Problem Set: Binder Edits on a Flavin Reductase Family Protein

The target is a flavin reductase family protein from Actinomycetes, possibly one domain of it; the binder is a nanobody.

Target sequence: MRERADAPTDRGYRTTMGLFATGVTVITVGDGRVRHGMTASAVMSVSLRPPLLAVAVDTRAYTNQMIRRAGHFTVNVLAEGQEQVALRFARAMAREAELFGPDPSPTGATGDPLLPHTLAHLCCELASAYEEGDHILYVGRVTALWRADDPRPPLIFNRGRFCSTNCRVCITRLDPTEALCALIEG

Starting binder sequence: QVQLQESGGGLVQAGGSLRLTCALSERTLSILVLGWFRQPPGKEREFVASLFYNNGNTHYTDSVKGRFTISRDNAENTLYLQMNSLKTEDTAVYYCAASNSTRPTLIEYFVYWGQGTQVTVSS

Backbone model:
Amino acid sequence: MRERADAPTDRGYRTTMGLFATGVTVITVGDGRVRHGMTASAVMSVSLRPPLLAVAVDTRAYTNQMIRRAGHFTVNVLAEGQEQVALRFARAMAREAELFGPDPSPTGATGDPLLPHTLAHLCCELASAYEEGDHILYVGRVTALWRADDPRPPLIFNRGRFCSTNCRVCITRLDPTEALCALIEG
Amino acid sequence: QVQLQESGGGLVQAGGSLRLTCALSERTLSILVLGWFRQPPGKEREFVASLFYNNGNTHYTDSVKGRFTISRDNAENTLYLQMNSLKTEDTAVYYCAASNSTRPTLIEYFVYWGQGTQVTVSS
Repeated sequence: MRERADAPTDRGYRTTMGLFATGVTVITVGDGRVRHGMTASAVMSVSLRPPLLAVAVDTRAYTNQMIRRAGHFTVNVLAEGQEQVALRFARAMAREAELFGPDPSPTGATGDPLLPHTLAHLCCELASAYEEGDHILYVGRVTALWRADDPRPPLIFNRGRFCSTNCRVCITRLDPTEALCALIEG
Repeated sequence: QVQLQESGGGLVQAGGSLRLTCALSERTLSILVLGWFRQPPGKEREFVASLFYNNGNTHYTDSVKGRFTISRDNAENTLYLQMNSLKTEDTAVYYCAASNSTRPTLIEYFVYWGQGTQVTVSS
């Protein structure tokens, strides 16, 4: 039986992509004057040698100007229970004080603000940028990273909802020399 | 779609000065480096100068250091190359270029190109 294929509508595309579960991050950036951040699920590992990741940012987002000015950004990986952090940084018109409060943020190696209580952060220098449709795809070279030493599950986004994981099968025994680049485990 | 258009080329005596201008048709967020290249008669296109968008840092090929200055206006739509103390070996077609990479000197990282403007330096 042959399935009929339809041209994608905006809703159809979002619904279909929503079946692909992702982690949830907040991209943070500071330029020495102001702090900014935005929630992003379009984050991917690109390379191990050198360590590269990519993030996709809506062309309308103020985050673009900040990344371009600073030349760096940090990926903050959210844990289960940080849904309100994700919602706060998802607001398009939020001001710095609404995002970060009045107190100074700790900063990572690249000078970007760090969010508290996350699972990890990856500090990146901007390597390249690609304007693609309604997003800019930024490739970042990871220059410093940190991860929490705790068992909290990640915050997950799937089918338009925040979820979490319950790990049942571990595959940490993949031979690193034979592993595909897209399946990277530390 | 980004388009680059050079102007300001022409004939000039050795020791003279010339200012090249490059207009960008639109501002794009993916451009990280702006640059000038040149192609001397019978030779391959070579790097002249580049400028980082984010901090204004500049790089120059050795043969033009101290004589050429790359700059841009505050509106970020126009790139300049001020060429002083011109020599006959500066004769070339000069190209404006833009890169979406932070590698400021390598020609393969420049993805947008102008059509070129001729500069001829007579003795």

Residues are numbered sequentially along each chain shown, not by an antibody scheme. Every structure and every verdict on binding below is computed; none has been measured in an experiment.

The site combines a helix and neighbouring strands of the target. The helix carries Asn64, Gln65, Arg68, Arg69 and Ala70, with Thr59 and Gly71 in loops. The strands supply Leu126 to Glu131, Ile136 and Tyr138. In the starting model, the binder's CDR1 lies across both parts: its Leu29 meets target Asn64 and Ile136, its Leu32 covers target Leu126, Ser128 and Ala129, and its Arg27 sits near target Arg68, a like charge. CDR2 offers Tyr53 to Arg68 and Asn54 to Arg69. CDR3 runs beside a target strand, where binder Asn100 and Thr102 pair backbone to backbone with Ala129 and Ala127. Each trial edits the working design, meaning the best one so far.

1. Problem. Binder Leu32, in CDR1, rests on target Leu126, Ser128 and Ala129. The edit is L32M, one hydrophobic side chain for another. Does L32M do anything to binding at all?
Solution. Yes, it is predicted to weaken it, so Leu32 stays. The model settles on no reliable placement for Met32, so its contacts cannot be read. Methionine is unbranched and more flexible than leucine, which may suit this patch less well.

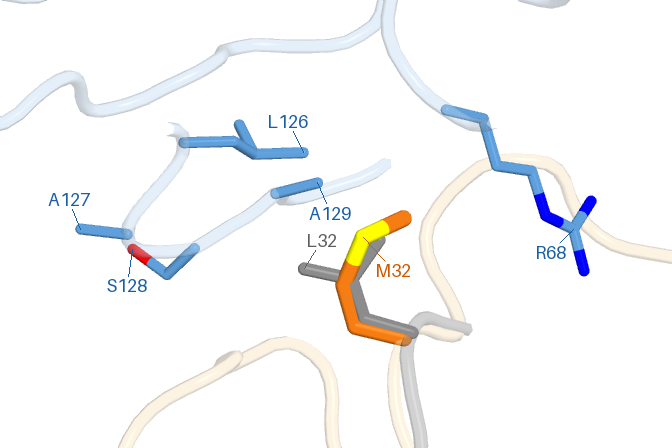
Close-up of L32M, with the old side chain gray, the new one orange and target residues, including Leu126, Ser128 and Ala129, blue. Throughout, dashed lines are the polar contacts of just the one model drawn; some don't hold up in repeat predictions, and the text doesn't count them.

2. Problem. Binder Arg27, in CDR1, sits close to target Arg68, positive beside positive. The edit is R27N, which removes the charge but keeps a polar side chain. Would the R27N variant be a stronger or a weaker candidate for binding the target?
Solution. Stronger, by prediction, and Asn27 joins the working design. Asn27 now hydrogen-bonds to Arg68, and binder Leu29 also reaches Gln65, although Thr28 loses its hydrogen bond to Glu131 and Ser30 its contact with Tyr130. Relief from the like-charge clash is the probable reason.

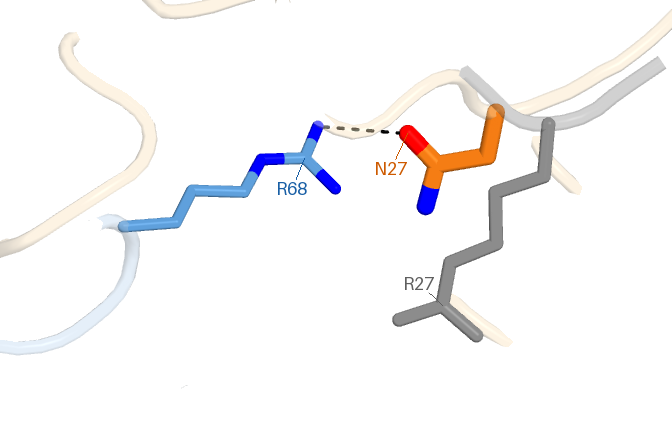
Close-up of R27N beside target Arg68.

3. Problem. Three edits arrive together: L29I in CDR1, with N100Q and S101Q in CDR3. Leu29 packs against target Asn64, Gln65 and Ile136; Asn100 bonds to the Ala129 backbone through both its backbone and its side chain, and also touches Tyr130; Ser101 only grazes Ala127 and Ser128. Statement: this trio would impair recognition of the target. True?
Solution. True; recognition would be badly impaired, according to the model, and the working design is unchanged. None of the three new residues finds a dependable position. Both glutamines are longer than the residues they replace and may crowd the strand, but the trial cannot divide the blame.

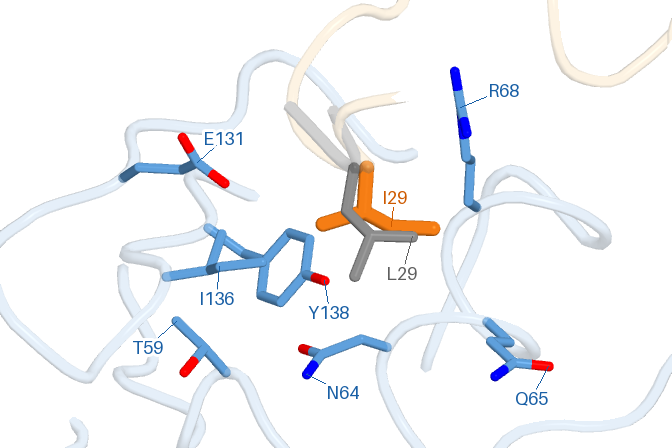
Close-up of L29I, with target residues including Asn64, Gln65 and Ile136.

4. Problem. Leu29 is edited again, this time alone: L29W. The leucine packs on target Asn64, Gln65 and Ile136, and tryptophan offers a much larger aromatic surface plus a polar ring nitrogen. Does L29W leave binding intact?
Solution. Yes, and it is predicted to improve it; Trp29 is carried forward. It keeps the leucine's contacts, adds Arg68, and hydrogen-bonds through its side chain to the backbone of Thr59. Nearby, Thr28 regains its bond to Glu131 and Ser30 its contact with Tyr130. The larger surface probably explains much of the gain.

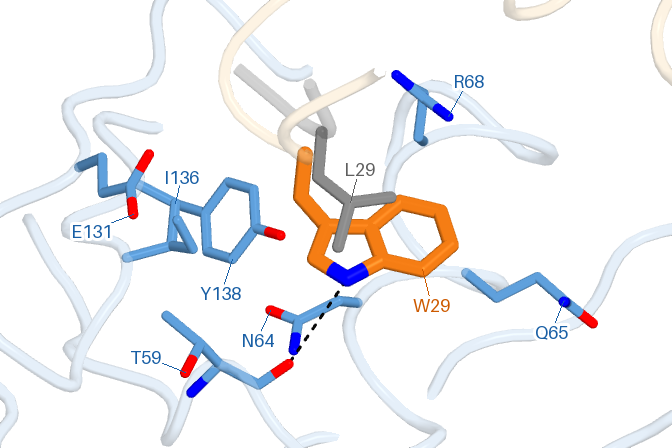
Close-up of L29W, with target residues including Thr59, Asn64, Gln65, Arg68 and Ile136.

5. Problem. Binder Ser101 lies in CDR3 between Asn100 and Thr102, the two residues that pair with the target strand. It makes only slight contact with target Ala127 and Ser128. The edit is S101P. Does S101P do anything to binding at all?
Solution. Yes, it is predicted to weaken it severely, and Ser101 is retained. Pro101 has no trustworthy pose. Proline's rigid ring restricts the backbone, which could disturb the pairing on either side, so a residue with little contact of its own may still matter.

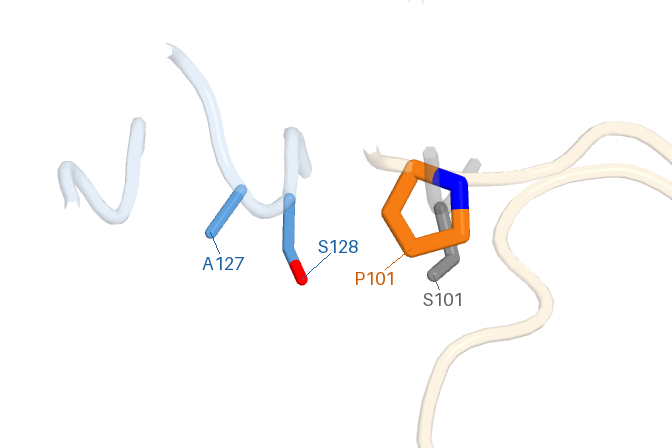
Close-up of S101P near target Ala127 and Ser128.

6. Problem. Asn27 of the working design hydrogen-bonds to target Arg68. The edit is N27P, which cannot supply that side-chain bond. Would the N27P variant be a stronger or a weaker candidate for binding the target?
Solution. Neither; the prediction rates it equivalent, and Asn27 stays. Pro27 holds no lasting contact with the target. The hydrogen bond therefore seems to be worth little by itself, which suggests that the gain from R27N came mainly from losing the positive charge.

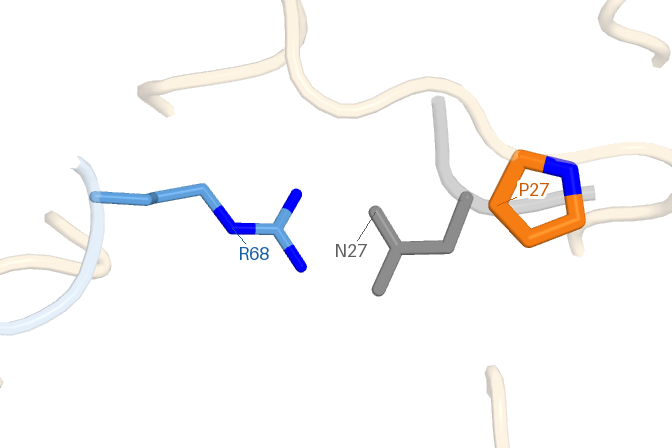
Close-up of N27P beside target Arg68.

7. Problem. Three edits come at once: N27R and W29L in CDR1, and N57R in CDR2. Asn27 bonds to target Arg68; Trp29 bonds to the Thr59 backbone and covers Asn64, Gln65, Arg68 and Ile136; Asn57 has no steady contact. Statement: this set would impair recognition of the target. True?
Solution. True, recognition would be impaired, the model says, and the working design stands. Leu29 keeps Asn64 and Ile136 and touches Thr59, but loses the hydrogen bond, Gln65 and Arg68. Neither new arginine makes a steady contact. The smaller side chain at 29 and the added positive charge near Arg68 are both plausible causes, not separable here.

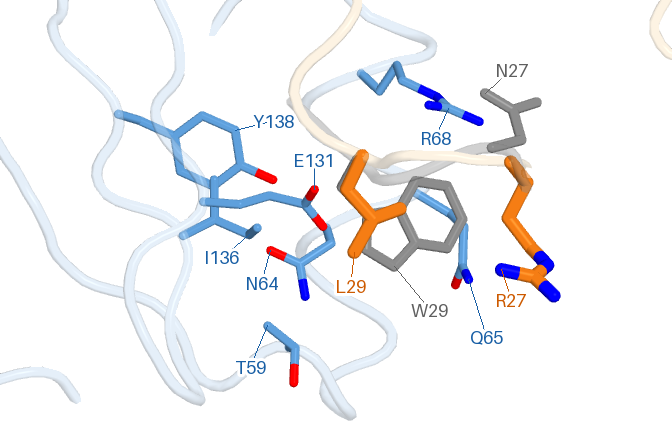
Close-up of W29L and N27R, with target residues including Thr59, Asn64, Gln65, Arg68 and Ile136.

8. Problem. Two edits are paired: S30E in CDR1 and T102S in CDR3. Ser30 rests on target Ala129 and Tyr130. Thr102 pairs with the Ala127 backbone, adds a side-chain hydrogen bond to it, and packs on Ala127. Does the pair leave binding intact?
Solution. No, it is predicted to impair binding, and both original residues remain. Glu30 gains a hydrogen bond to the backbone of Glu131, while Ser102 keeps its hydrogen bonds but loses the packing on Ala127. Binder Thr28 also loses its bond to Glu131. Placing an acid beside the target's own Glu131 may be costly, though T102S could share the blame.

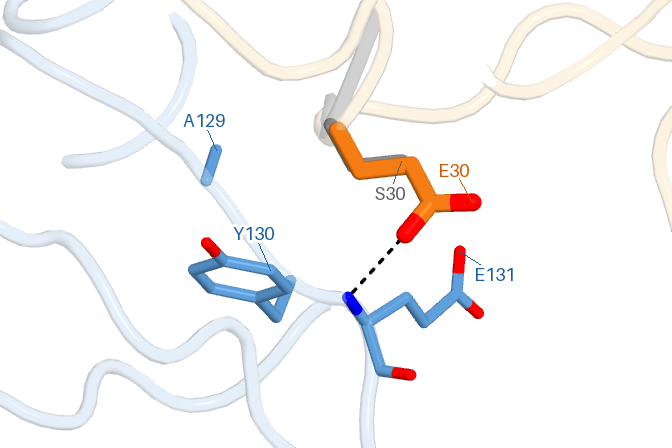
Close-up of S30E, with target Ala129, Tyr130 and Glu131.

9. Problem. The edits are T28Y in CDR1 and Y53T in CDR2. Thr28 hydrogen-bonds to target Arg68 through its backbone and to Glu131 through its side chain; Tyr53 packs on Arg68. Does this pair do anything to binding at all?
Solution. Yes, it is predicted to weaken it greatly, and the working design is kept. Tyr28 packs on Glu131 without the hydrogen bond, and Thr53 scarcely reaches Arg68. Trp29 loses its Thr59 bond, Leu32 loses Arg68 and Ala129, and the binder's framework Arg72 comes near Arg68, like charge to like. Losing the aromatic ring at 53 is one likely factor, but the edits are not isolated.

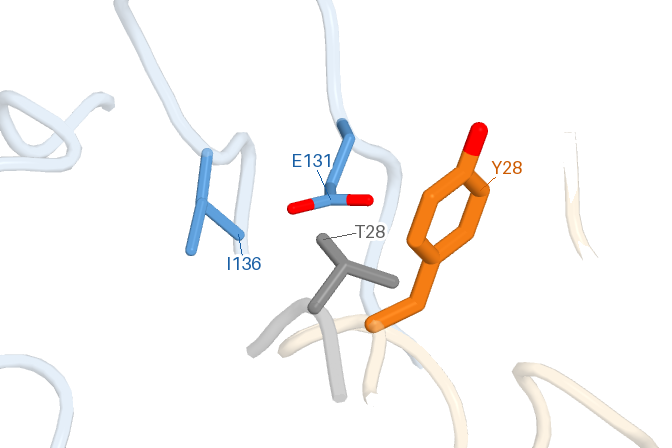
Close-up of T28Y, with target Glu131 and Ile136.

10. Problem. Binder Asn54, in CDR2, now packs on target Gly71, close to Arg68 and Arg69. The edit is N54D, which puts a negative charge near those positive ones. Would the N54D variant be a stronger or a weaker candidate for binding the target?
Solution. Weaker, by prediction, so Asn54 stays. Asp54 does form a salt bridge with Arg68. CDR1 shifts its contacts, however: Asn27 and the Thr28 backbone lose their bonds to Arg68, and Trp29 loses Thr59, while Trp29 and Ser30 pick up other bonds. The new attraction may cost more in displaced contacts than it returns.

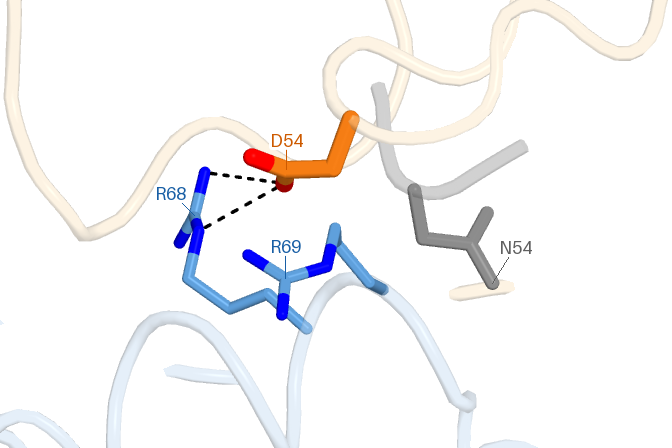
Close-up of N54D, with the old binder laid onto the new pose and target Arg68 and Arg69 drawn.

11. Problem. Leu32 now packs on target Arg68 as well as Leu126, Ser128 and Ala129. The edit is L32V, still hydrophobic and branched but shorter. Statement: L32V would impair recognition of the target. True?
Solution. True, recognition would be impaired, as modelled, and leucine is kept. Val32 retains only a faint touch on Leu126, though Asn54 gains contact with Arg69. The likely reason is size: valine seems too short to cover this patch.

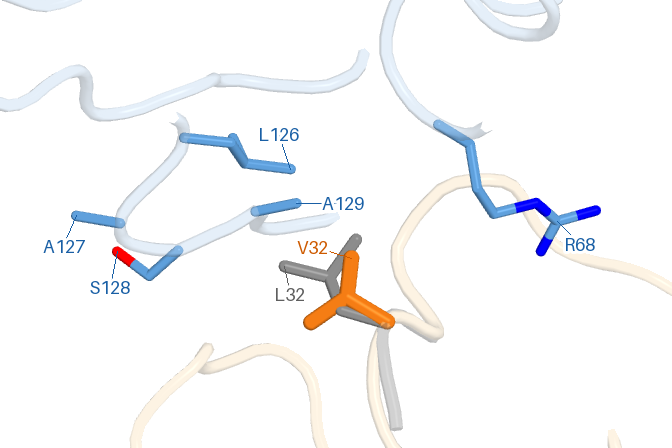
Close-up of L32V, with target residues including Arg68, Leu126, Ser128 and Ala129.

12. Problem. Three edits are made together: S30D and I31L in CDR1, and Y53D in CDR2. Ser30 packs on target Ala129 and Tyr130, Ile31 hydrogen-bonds to Arg68 through its backbone, and Tyr53 packs on Arg68. Does the trio leave binding intact?
Solution. No, it is predicted to impair binding heavily, and none of the edits is adopted. The model gives no secure position for any of the three. An acid at 30 would again lie near target Glu131, and Asp53 gives up an aromatic ring; either may contribute, but the trial cannot say how much.

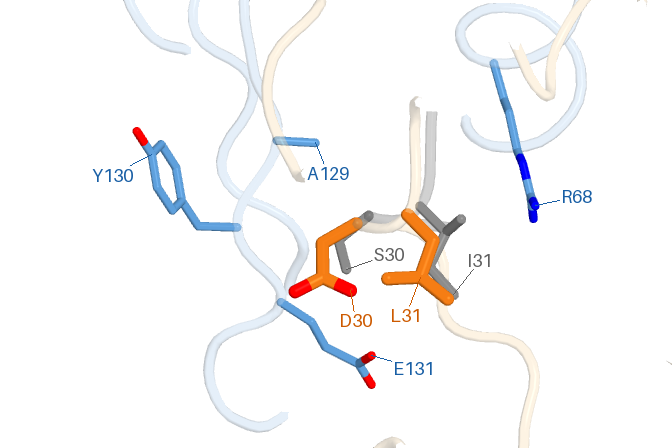
Close-up of S30D and I31L, with target Arg68, Ala129, Tyr130 and Glu131.

13. Problem. Thr28 bonds to target Arg68 through its backbone and to Glu131 through its side chain. The edit is T28N, another polar, uncharged residue. Does T28N do anything to binding at all?
Solution. Not really; it is predicted to be neutral, and Thr28 remains. Asn28 keeps both hydrogen bonds and also packs on Glu131. Preserving the polar contact probably accounts for the even result, with the extra packing adding little.

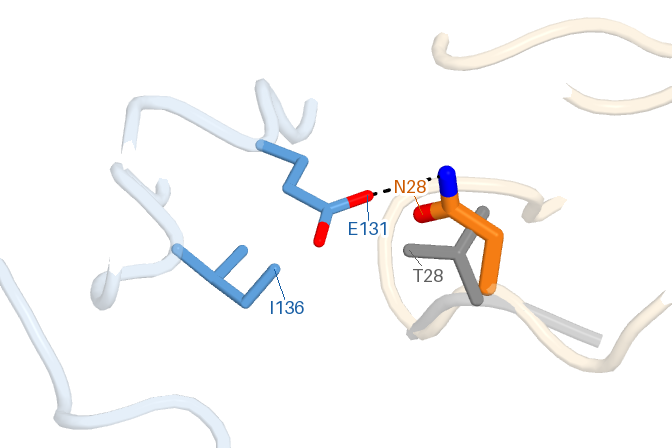
Close-up of T28N, with target Glu131 and Ile136.

14. Problem. Binder Asn100, in CDR3, pairs with the backbone of target Ala129 and adds a side-chain hydrogen bond to that same backbone. The edit is N100M, this time alone. Would the N100M variant be a stronger or a weaker candidate for binding the target?
Solution. Weaker, and by a large margin, in the prediction; Asn100 stays. No reliable pose emerges for Met100. Its hydrophobic side chain cannot replace asparagine's hydrogen bond, a probable reason for the loss.

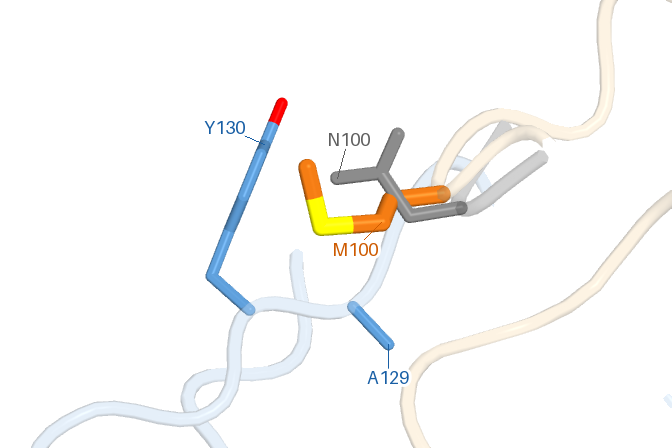
Close-up of N100M, with target Ala129 and Tyr130.

15. Problem. The edits are N54S in CDR2 and Y109R in CDR3. Asn54 packs on target Gly71, while Tyr109 has no steady target contact. Statement: this pair would impair recognition of the target. True?
Solution. Not true; recognition would improve, the model predicts, and Ser54 and Arg109 both enter the working design. Ser54 lies only lightly against Arg68, Arg69, Ala70 and Gly71, Arg109 touches nothing steadily, and Ser30 gains contact with Glu131. These changes do not clearly explain the gain, nor show which edit supplies it.

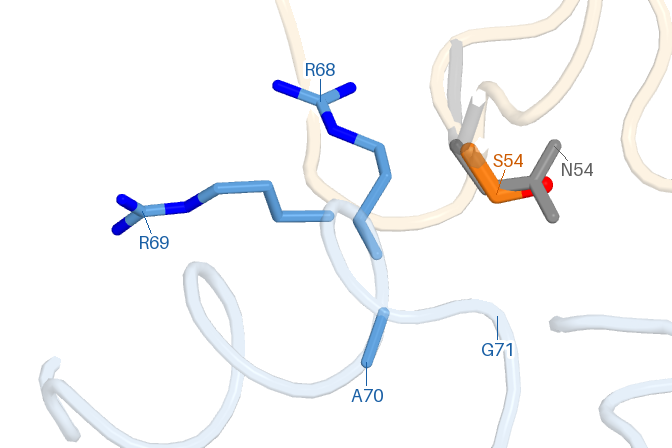
Close-up of N54S, with target Arg68, Arg69, Ala70 and Gly71.

16. Problem. Two conservative edits come together: T28S in CDR1 and Y53F in CDR2. Thr28 bonds to target Arg68 and Glu131, and Tyr53 packs on Arg68. Serine keeps the hydroxyl of threonine; phenylalanine keeps the ring of tyrosine but not its hydroxyl. Does the pair leave binding intact?
Solution. Yes, essentially untouched by prediction, and the working design is unchanged. Every listed contact survives. The simplest inference is that the hydroxyl at 28 and the ring at 53 are the useful features, while the parts removed are dispensable.

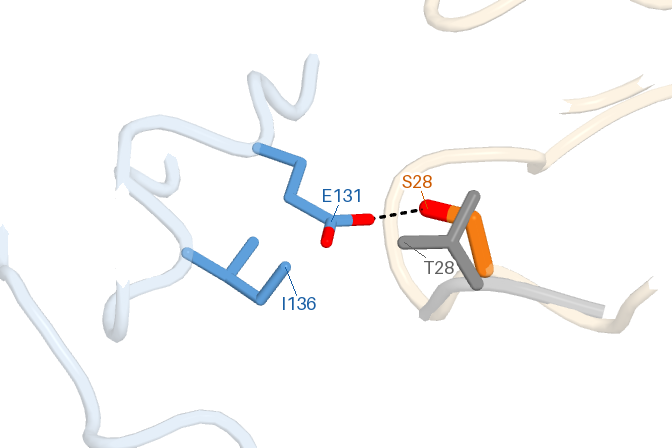
Close-up of T28S, with target Glu131 and Ile136.

17. Problem. Three CDR3 edits are made together: P104A, T105R and F110Y. None of the original residues has a steady contact with the target. Does this trio do anything to binding at all?
Solution. Yes, it is predicted to strengthen it, and all three edits are carried forward. The new residues make no steady target contact either, so the contacts do not explain the gain. An effect on the loop's own shape is possible, but nothing here tests it or singles out one edit.

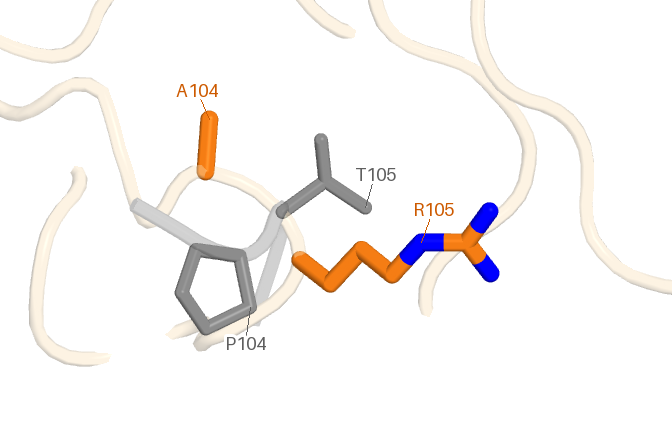
Close-up of P104A and T105R, where no target residue is near enough to be drawn.

18. Problem. Asn100 is edited once more: N100D, close in size but negatively charged. The asparagine pairs with the Ala129 backbone and bonds to it again through its side chain. Would the N100D variant be a stronger or a weaker candidate for binding the target?
Solution. Much weaker, it is predicted, and Asn100 is retained. Asp100 keeps the backbone pairing and packs on Tyr130, but the side-chain hydrogen bond disappears. That lost bond, together with the new charge, is the likely reason; backbone pairing alone seems insufficient.

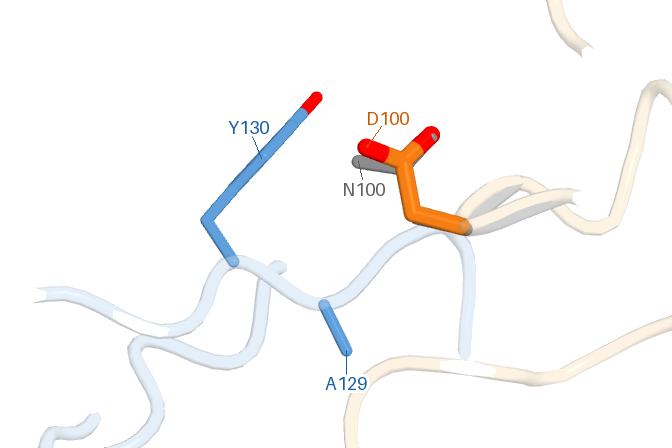
Close-up of N100D, with target Ala129 and Tyr130.

The best design overall is the working design left by trial 17, predicted to be far better than the start. It carries R27N, L29W, N54S, P104A, T105R, Y109R and F110Y.

Final binder sequence: QVQLQESGGGLVQAGGSLRLTCALSENTWSILVLGWFRQPPGKEREFVASLFYSNGNTHYTDSVKGRFTISRDNAENTLYLQMNSLKTEDTAVYYCAASNSTRARLIERYVYWGQGTQVTVSS

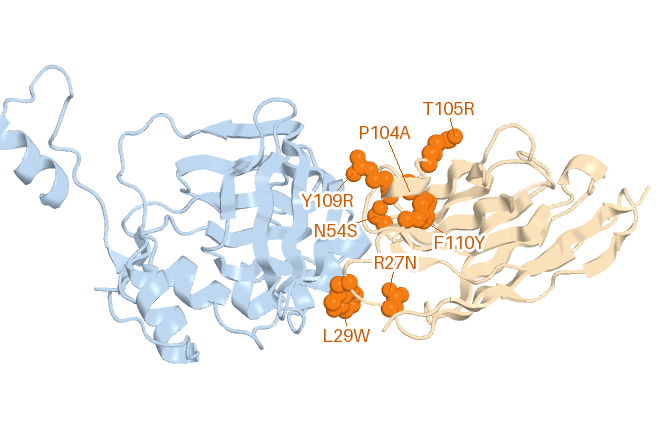
The whole final complex, with the target pale blue, the binder pale orange and the side chains that differ from the start shown as orange spheres.

What this target wants from a binder, as far as the predictions go, is a CDR1 that spans helix and strands and a CDR3 that pairs with the strand edge. At 29 they favor a large aromatic: tryptophan improves on leucine by covering Asn64, Gln65, Arg68 and Ile136 and bonding to Thr59. At 32 they favor leucine, with methionine and valine both worse. At 28, a small polar residue that can bond to Glu131 serves well, whether threonine, asparagine or, in a paired trial, serine.

In CDR3, asparagine at 100 looks hardest to replace: methionine and aspartate each fail badly alone, and glutamine fails in a group. Serine at 101 should not become proline. Threonine at 102 keeps useful packing on Ala127, though its only replacement was tested alongside another edit.

Around target Arg68, the predictions favor an aromatic at 53 and no positive charge at 27, where asparagine and proline do equally well. Negative charge is no simple remedy: aspartate at 54 gains a salt bridge yet ranks worse. Acids at 30, near Glu131, appear only in losing groups, so avoiding them is sensible but not proven. Finally, the gains that came with edits at 104, 105, 109 and 110 suggest that residues away from the interface deserve testing too, even when their contacts offer no explanation.